Q: The target is the proteinase inhibitor I42 chagasin domain-containing protein from Mycobacteriaceae.

Target sequence: MNRRMLIAVIATALVLPGCSHTGPPPRQTVTVAVSYDDLLTHKTVTRQASLRVGDALTVSLGANPSTGYQWDSQAQISNGAVLTQTGHRTVAPDDGRPGASGSQEWTFEAMAPGTAAITTSYGQPWPGGQKQAWTFTAQVTVG

Starting nanobody: EVQLVESGGGVVQPGGSLRLSCVASRINFRYYVMAWYRQTPGNQRDWLATITAADKTYYADSVKGRFTVSRDNAKNTVYLQMNSLRPEDTALYYCRDYGNQYWGQGTLVTVSS

Predicted structure:
């Protein structure tokens, strides 16, 4: 039985009372997050996300750069016409303890209706380093 | 935004030594894996050495024993000590921050008699 990590998919719409749905809906940011501890247990993780054109997607994956391992900063996207990466950054641990885990964040924008897969791998980025120790996939539908 | 500035290149005779520096304008520098590469005209950049956030080091076979990578997190700086230099070490030398896709201008090392 697959134990899926808690998916904190938060679609936040800033909708005021009395708003009509005759105009385009507000842009939303959807977030998919996988903690470092969950990745230690489940080395291959797949998540699903649903967006509308113009929405943003944030993917946050736990990481510990002190080990020399990191996620590939440029994610692979199966259909760039549907979804494009707009950014990436490394987020340091809150308490700054030596050896503490942090995260890496990617941002994407939904460009057109369709489906796309986002893939990234956790490994040592230099030639000859250990590759694909962990993998992450997001299966994204844009409507 | 990350900027990398390499320095310390110059002209040296075979058997000589140089120390290269790379200053990074990045917050939380201590969390990043840093590396050195070099490039000769018409060729791809060749990986030379990597240093992790925990100061573990890795080297290409071609420079192992002659080159040493180190870092100073207080100065946001990574170093490459190059000893026993050979004419084939002549190249433009770059540091790398694996968290981004950009390269600096590099620093030129020329080894000639």
């Amino acid at each position: 039985m697959n134990r899926r990590m808690l998916i904190a998919v938060i679609a936040t719409a800033l909708v005021l009372p009395g708003c009509s749905h005759t105009g385009p809906p507000p842009r939303q940011t959807v977030t998919v997050a996988v903690s470092y501890d969950d990745l230690l247990t489940h080395k291959t993780v797949t998540r699903q996300a649903s967006l509308r054109v113009g929405d943003a997607l944030t993917v946050s994956l736990g990481a510990n750069p002190s080990t020399g391992y990191q996620w590939d900063s440029q994610a692979q996207i199966s259909n760039g016409a549907v979804l494009t990466q707009t950014g990436h950054r490394t987020v340091a641990p809150d308490d700054g303890r030596p050896g503490a885990s942090g995260s890496q964040e990617w941002t994407f924008e939904a460009m057109a209706p369709g489906t796309a897969a986002i893939t990234t791998s956790y490994g040592q980025p230099w030639p000859g380093g250990q590759k694909q120790a962990w993998t992450f996939t997001a299966q994204v539908t844009v409507g | 935004e990350v900027q990398l500035v390499e320095s310390g290149g110059g002209v040296v005779q075979p058997g000589g030594s140089l120390r290269l520096s790379c200053v990074a304008s990045r917050i939380n520098f201590r969390y990043y894996v840093m590396a050195w590469y070099r490039q000769t005209p018409g060729n791809q950049r060749d990986w030379l050495a990597t240093i992790t956030a925990a100061d573990k080091t890795y080297y290409a076979d071609s420079v192992k024993g002659r080159f040493t990578v180190s870092r100073d997190n207080a100065k946001n700086t990574v170093y490459l000590q190059m000893n026993s230099l050979r004419p084939e070490d002549t190249a433009l030398y770059y540091c790398r921050d694996y968290g981004n896709q950009y390269w600096g201008q590099g620093t030129l090392v020329t080894v000639s008699s």

A: Every structure and binding outcome here comes from computation, with nothing measured.

Q: Numbering each chain sequentially, what happens with the binder substitutions Tyr98 to Arg and Gly99 to His?

A: This variant underperforms the start in silico by a large margin. In CDR3, Tyr98 originally lies against the target's Pro125 and Trp126 and hydrogen-bonds to Gln70 through its backbone, while Gly99 only grazes the target. The variant has no reliable docked position. A charge may be a poor replacement for a ring on that nonpolar surface, though His99 could also contribute.

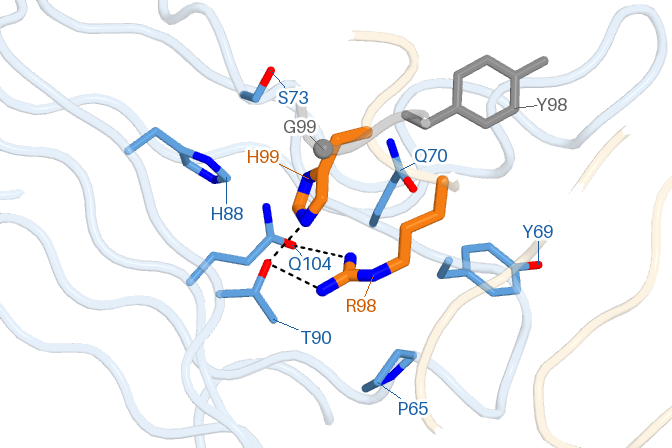
Tyr98 to Arg and Gly99 to His near target Gln70, Ser73 and His88, with old side chains gray, new ones orange and target residues blue. Here and below, any dashes link polar atoms that lie close in one sampled model; the description keeps to bonds found in a majority of the models.

Q: What about Thr50 to Arg with Ala53 to Lys, in CDR2?

A: It also falls far below the start in silico. Thr50 rests on the target's Trp126 and Ala53 on its Ser66. With long, charged side chains replacing these small ones, the complex cannot be placed with confidence, perhaps for lack of room.

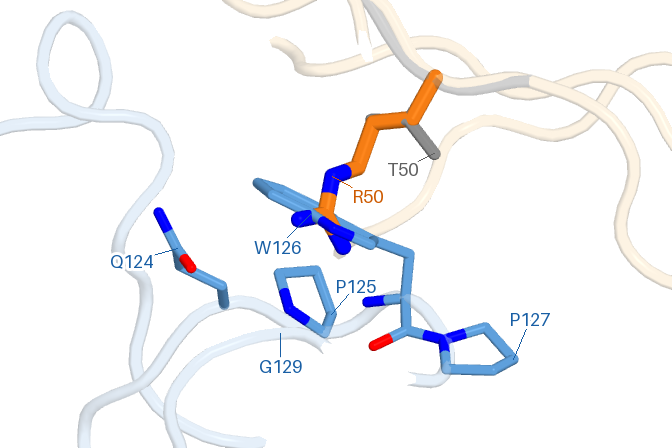
Thr50 to Arg, overlaid on the earlier pose, near target Pro125, Trp126 and Pro127.

Q: And Val33 to Ile with Ala54 to Tyr?

A: The pair plainly outperforms the start in silico and becomes the best design so far. In CDR1, Val33 touches the target's Gly68 and Trp126; the slightly longer Ile33 also reaches Gln70 and Pro125. Ala54 only brushes target Ser66, whereas Tyr54 lies against Ser66, Pro98 and Gly99. Fuller packing probably helps, but either substitution could be responsible.

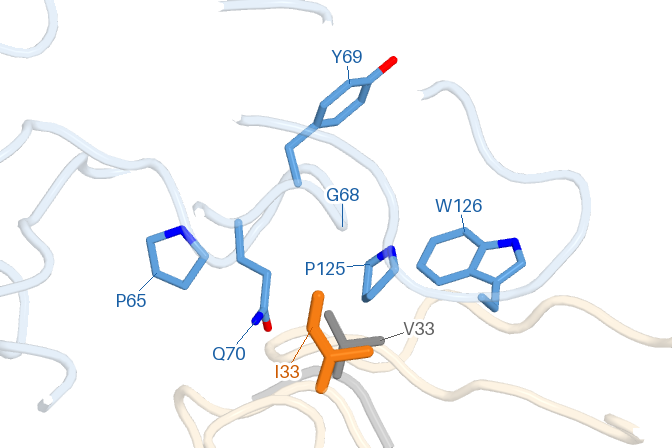
Val33 to Ile among target Gly68, Gln70, Pro125 and Trp126.

Q: From there, what do Tyr54 to Ala and Asn100 to Glu do?

A: The variant is about level with the best design so far in silico, so it is not kept. Ala54 retains only target Ser66, and Ile33 slips off Gln70 and Trp126. Meanwhile Glu100, unlike the peripheral Asn100, hydrogen-bonds to the backbone of target Thr90, and the binder's Tyr31 gains backbone partners. Either the gains offset the losses, or the ring at 54 matters little.

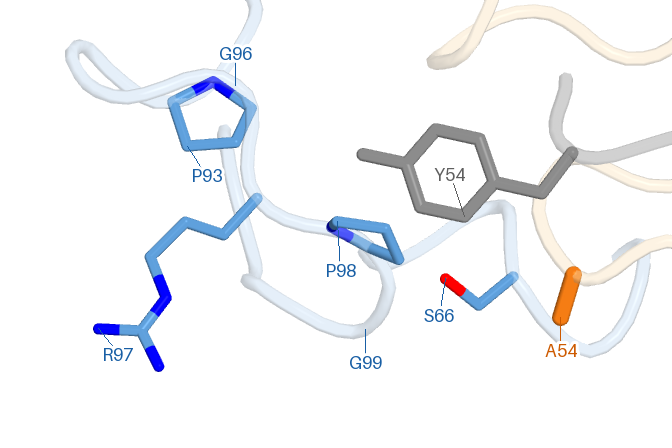
Tyr54 to Ala beside target Ser66, Pro98 and Gly99.

Q: How do Ile33 to Asn and Tyr58 to Trp fare?

A: They plainly underperform the best design so far in silico. Asn33 hydrogen-bonds to the target's Gln70 and Gly68 backbone, but gives up isoleucine's contact with Pro125 and Trp126. Trp58, in CDR2, meets Trp126 just as tyrosine does. The new polar bonds may not repay the lost hydrophobic contact, although the bulkier Trp58 could share the blame.

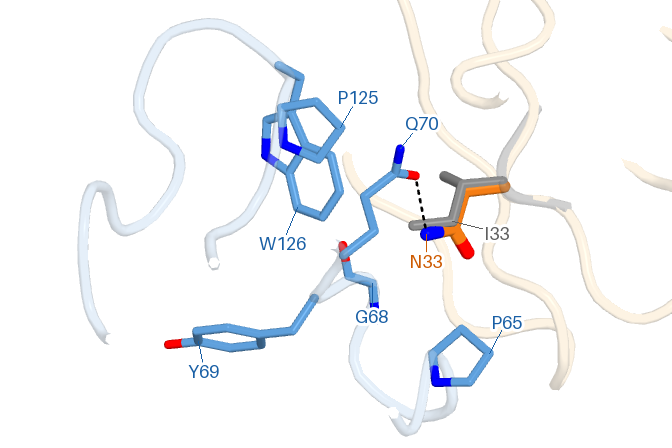
Ile33 to Asn near target Gly68, Gln70, Pro125 and Trp126.

Q: What of Tyr32 to Leu together with Asn100 to Glu?

A: In silico they roughly match the best design so far, which stays. Tyr32, in CDR1, lies against target Thr90 and hydrogen-bonds to its backbone; Leu32 hardly reaches it. Glu100 merely skims Ser73, His88 and Arg89 this time. Neither position appears central to the interface.

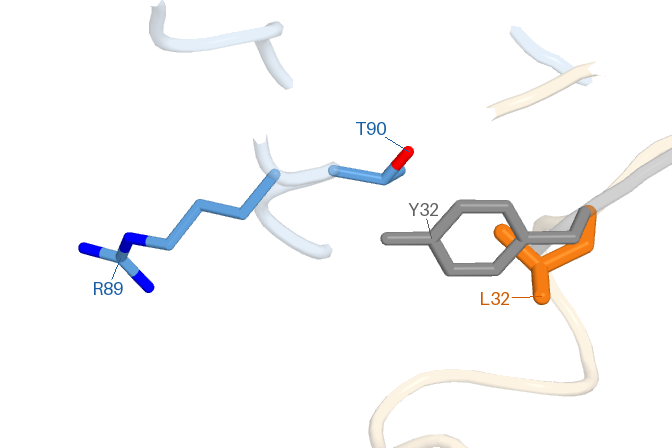
Tyr32 to Leu next to target Arg89 and Thr90.

Q: Suppose Ala53 goes to Pro and Gly99 to Tyr?

A: This variant clearly outperforms in silico, and both substitutions enter the best design so far. The binder's Gly99 offers just a backbone hydrogen bond to target Ser73. Tyr99 keeps it and spreads its ring over Gln70, Ser73, His88 and Thr90, while Tyr32 lets go of Thr90. Pro53 adds target Ser66 to alanine's contact with Pro65, and Ile33 now reaches Pro65 too. Covering the strand surface at His88 and Thr90 plausibly helps, as might a stiffer CDR2.

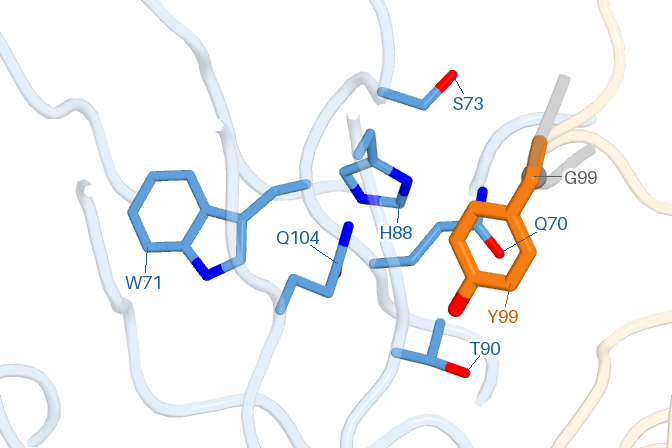
Gly99 to Tyr by target Gln70, Ser73, His88 and Thr90.

Q: What follows from Tyr32 to Leu with Pro53 to Met?

A: A large drop in silico from the best design so far. Position 32 goes from a faint touch on target Thr90 to no lasting contact. Met53 meets Pro65 and Ser66 as proline does, but Ile33 loses Pro65 and Tyr54 loses a hydrogen bond to the backbone of target Gly99. Since Leu32 is tolerated in an earlier variant, the long, flexible methionine is the likelier cause.

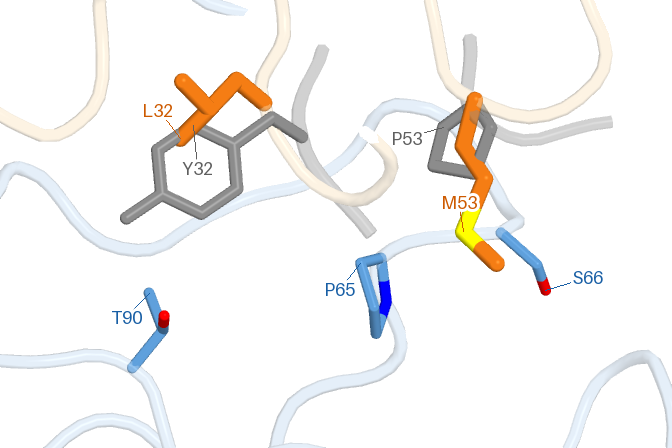
Pro53 to Met and Tyr32 to Leu, with target Pro65, Ser66 and Thr90.

Q: And Thr52 to Lys with Tyr99 to Leu?

A: That variant heavily underperforms the best design so far in silico. Thr52, in CDR2, sits just off the target's Pro65, Ser66 and Gly68, and Tyr99 covers the patch around His88. No trustworthy binding mode emerges after the changes. Lysine may crowd the target loop while leucine covers less than the ring.

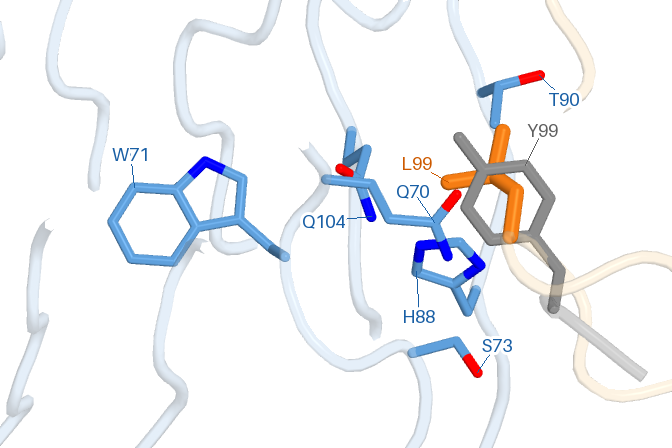
Tyr99 to Leu, overlaid on the earlier pose, near target Gln70, His88 and Thr90.

Q: How about Thr50 to Trp and Tyr58 to Leu?

A: The result in silico is far below the best design so far. Both original residues lean on the target's Trp126, and the variant's placement is too uncertain to read contacts from. Both bulky replacements for Thr50 accompany this outcome, suggesting limited space, though losing the ring at 58 may matter too.

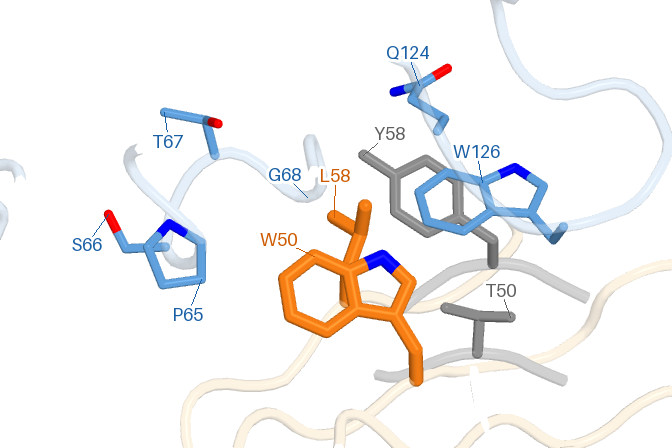
Thr50 to Trp and Tyr58 to Leu near target Gly68, Gln124 and Trp126.

Q: What do Tyr54 to Gly and Tyr58 to Phe give?

A: They plainly outperform in silico and are carried forward as the best design so far. Gly54 gives up tyrosine's contacts with target Pro98 and Gly99 but forms a backbone-to-backbone hydrogen bond with Ser66. The binder's Thr52 now bonds to the Ser66 backbone as well and settles against Thr67 and Gly68. Phe58 stays on Trp126 without the hydroxyl. Glycine may let CDR2 fit the target loop more closely, but its effect cannot be separated from that of Phe58.

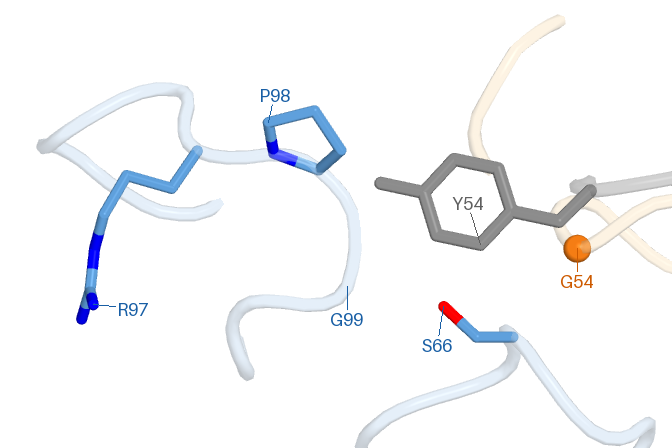
Tyr54 to Gly beside target Ser66, Pro98 and Gly99.

Q: Then Gly54 to Thr with Phe58 to Arg?

A: This underperforms the best design so far in silico, and by a lot. Thr54 touches target Ser66 without glycine's backbone bond, and Thr52 loses its hold on Ser66 and Thr67. Arg58 still meets Trp126, but Ile33 no longer does. A branched residue may distort the CDR2 turn, and a charge may suit Trp126 less than a ring.

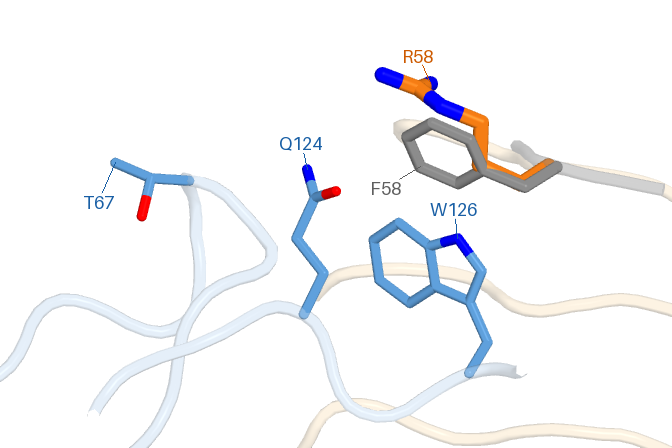
Phe58 to Arg near target Thr67, Gln124 and Trp126.

Q: Where do Pro53 to Ala and Tyr98 to Phe land?

A: About even in silico with the best design so far, which is retained. Ala53 stays on target Pro65, trading the Ser66 contact for a backbone hydrogen bond to Pro65. Phe98 reproduces tyrosine's contacts with Gln70, Pro125 and Trp126. The hydroxyl at 98 therefore seems dispensable, and proline at 53 looks optional.

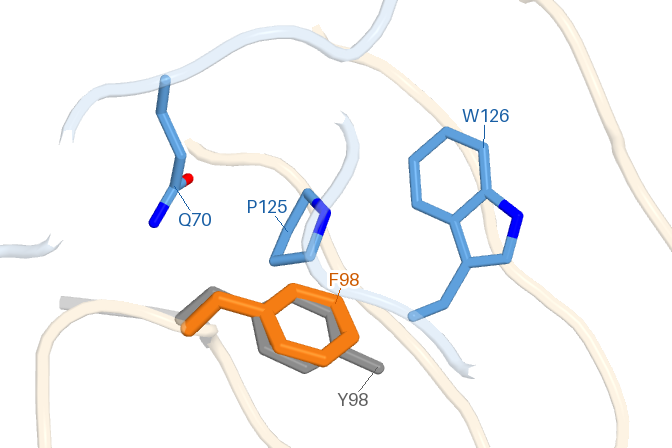
Tyr98 to Phe with target Gln70, Pro125 and Trp126.

Q: What about Tyr98 to Ser and Tyr99 to Leu?

A: The variant plainly trails the best design so far in silico. The backbone bonds to target Gln70 and Ser73 survive, but Ser98 loses Trp126, and Leu99 misses Thr90 and Gln104, which Tyr99 reaches. Ile33 and Thr52 also shed contacts. The rings appear to supply coverage that the backbone bonds cannot replace.

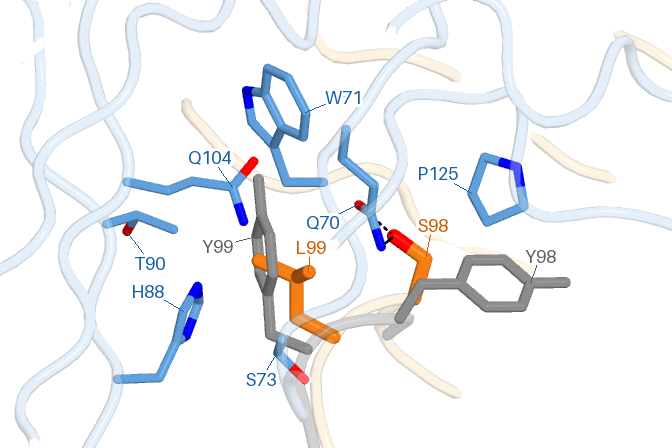
Tyr99 to Leu and Tyr98 to Ser near target Gln70, His88, Thr90, Gln104 and Pro125.

Q: And Thr52 to Asp with Pro53 to Tyr?

A: In silico, this underperforms the best design so far by a wide margin. Thr52 and Pro53 fit against the target loop from Pro65 to Gly68, and their replacements leave no dependable docking. Burying a carboxylate beside backbone carbonyls could be costly, as could fitting a large ring there.

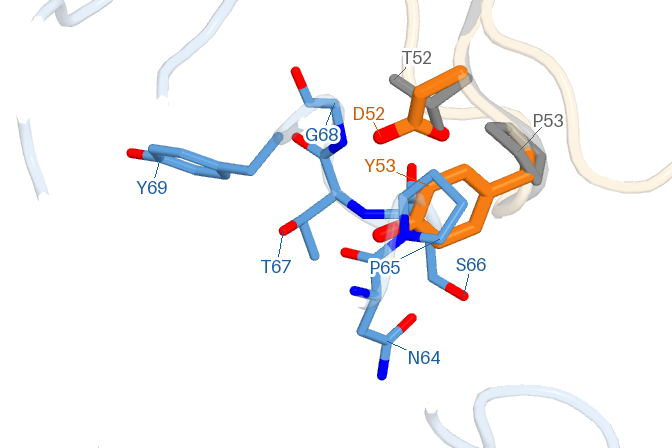
Pro53 to Tyr and Thr52 to Asp, overlaid on the earlier pose, along target Pro65 to Gly68.

Q: What happens with Ile33 to Ala and Tyr99 to Ala?

A: Performance in silico falls steeply from the best design so far. Ile33 bridges the target's Pro65, Gly68, Gln70, Pro125 and Trp126, whereas Ala33 scarcely reaches Trp126. Ala99 only grazes Gln70 and Ser73, leaving the strand patch that tyrosine covers. Methyl groups seem too small to fill these spaces, though each one's share is unknown.

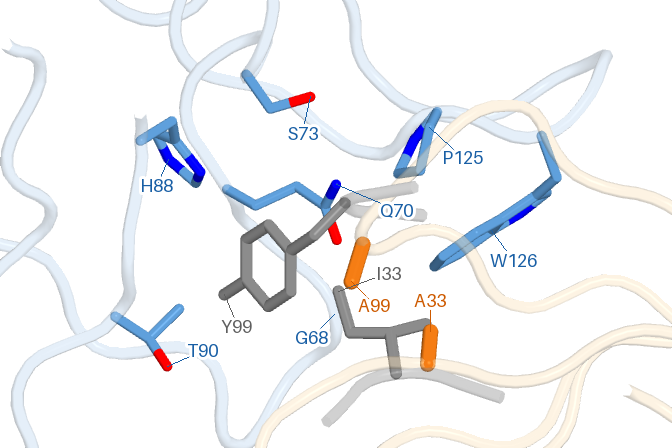
Tyr99 to Ala and Ile33 to Ala, with target Gln70, His88, Thr90 and Trp126.

Q: How does Ile33 to Val with Tyr98 to Arg compare?

A: It greatly underperforms the best design so far in silico. Ile33 and Tyr98 both bear on target Pro125 and Trp126, and the variant cannot be confidently positioned. Val33 is compatible with docking in the starting design, while both Arg98 variants lack a reliable placement, so arginine is the stronger suspect.

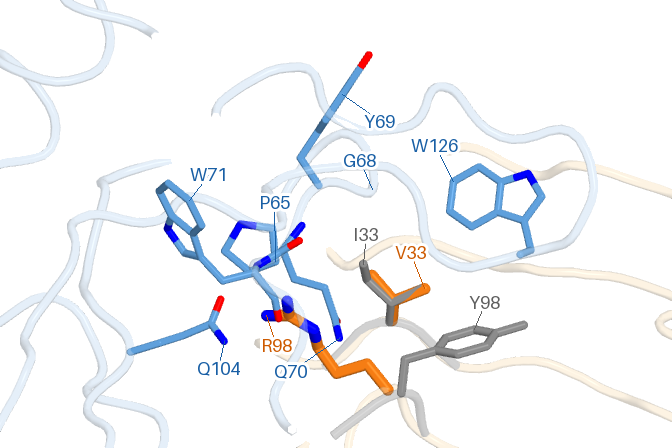
Tyr98 to Arg and Ile33 to Val, overlaid on the earlier pose, near target Gly68, Gln70 and Trp126.

Q: Which design is best overall?

A: The one carrying Val33 to Ile, Ala53 to Pro, Ala54 to Gly, Tyr58 to Phe and Gly99 to Tyr. It far outperforms the start in silico, with a confidently predicted interface.

Final nanobody: EVQLVESGGGVVQPGGSLRLSCVASRINFRYYIMAWYRQTPGNQRDWLATITPGDKTFYADSVKGRFTVSRDNAKNTVYLQMNSLRPEDTALYYCRDYYNQYWGQGTLVTVSS

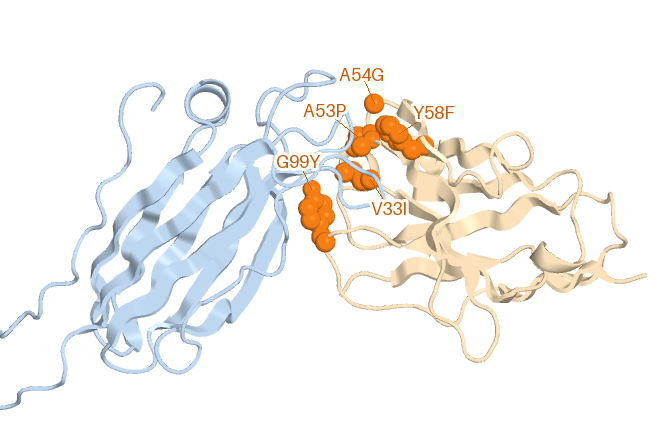
The final complex, with the target pale blue, the binder pale orange and side chains that differ from the start as orange spheres.

Q: What does this target want from a binder?

A: The predictions favor a largely hydrophobic surround for the target's Trp126 and neighboring prolines: isoleucine at binder position 33, tyrosine or phenylalanine at 98, phenylalanine at 58, a small Thr50 and the framework's Trp47. Along the target loop from Pro65 to Gly68, they favor a compact CDR2, with Thr52, proline or alanine at 53, and Gly54 allowing backbone hydrogen bonds to Ser66. In CDR3, they favor tyrosine at 99 across His88, Thr90 and Gln104, with the backbone at 98 and 99 bonded to Gln70 and Ser73. Binder positions 32 and 100 look more forgiving.

Because the substitutions come in pairs, individual preferences remain inferences. The predictions argue against bulky or charged residues at 50, 52 and 53, arginine at 58 or 98, a polar or tiny residue at 33, and removing the rings at 98 and 99.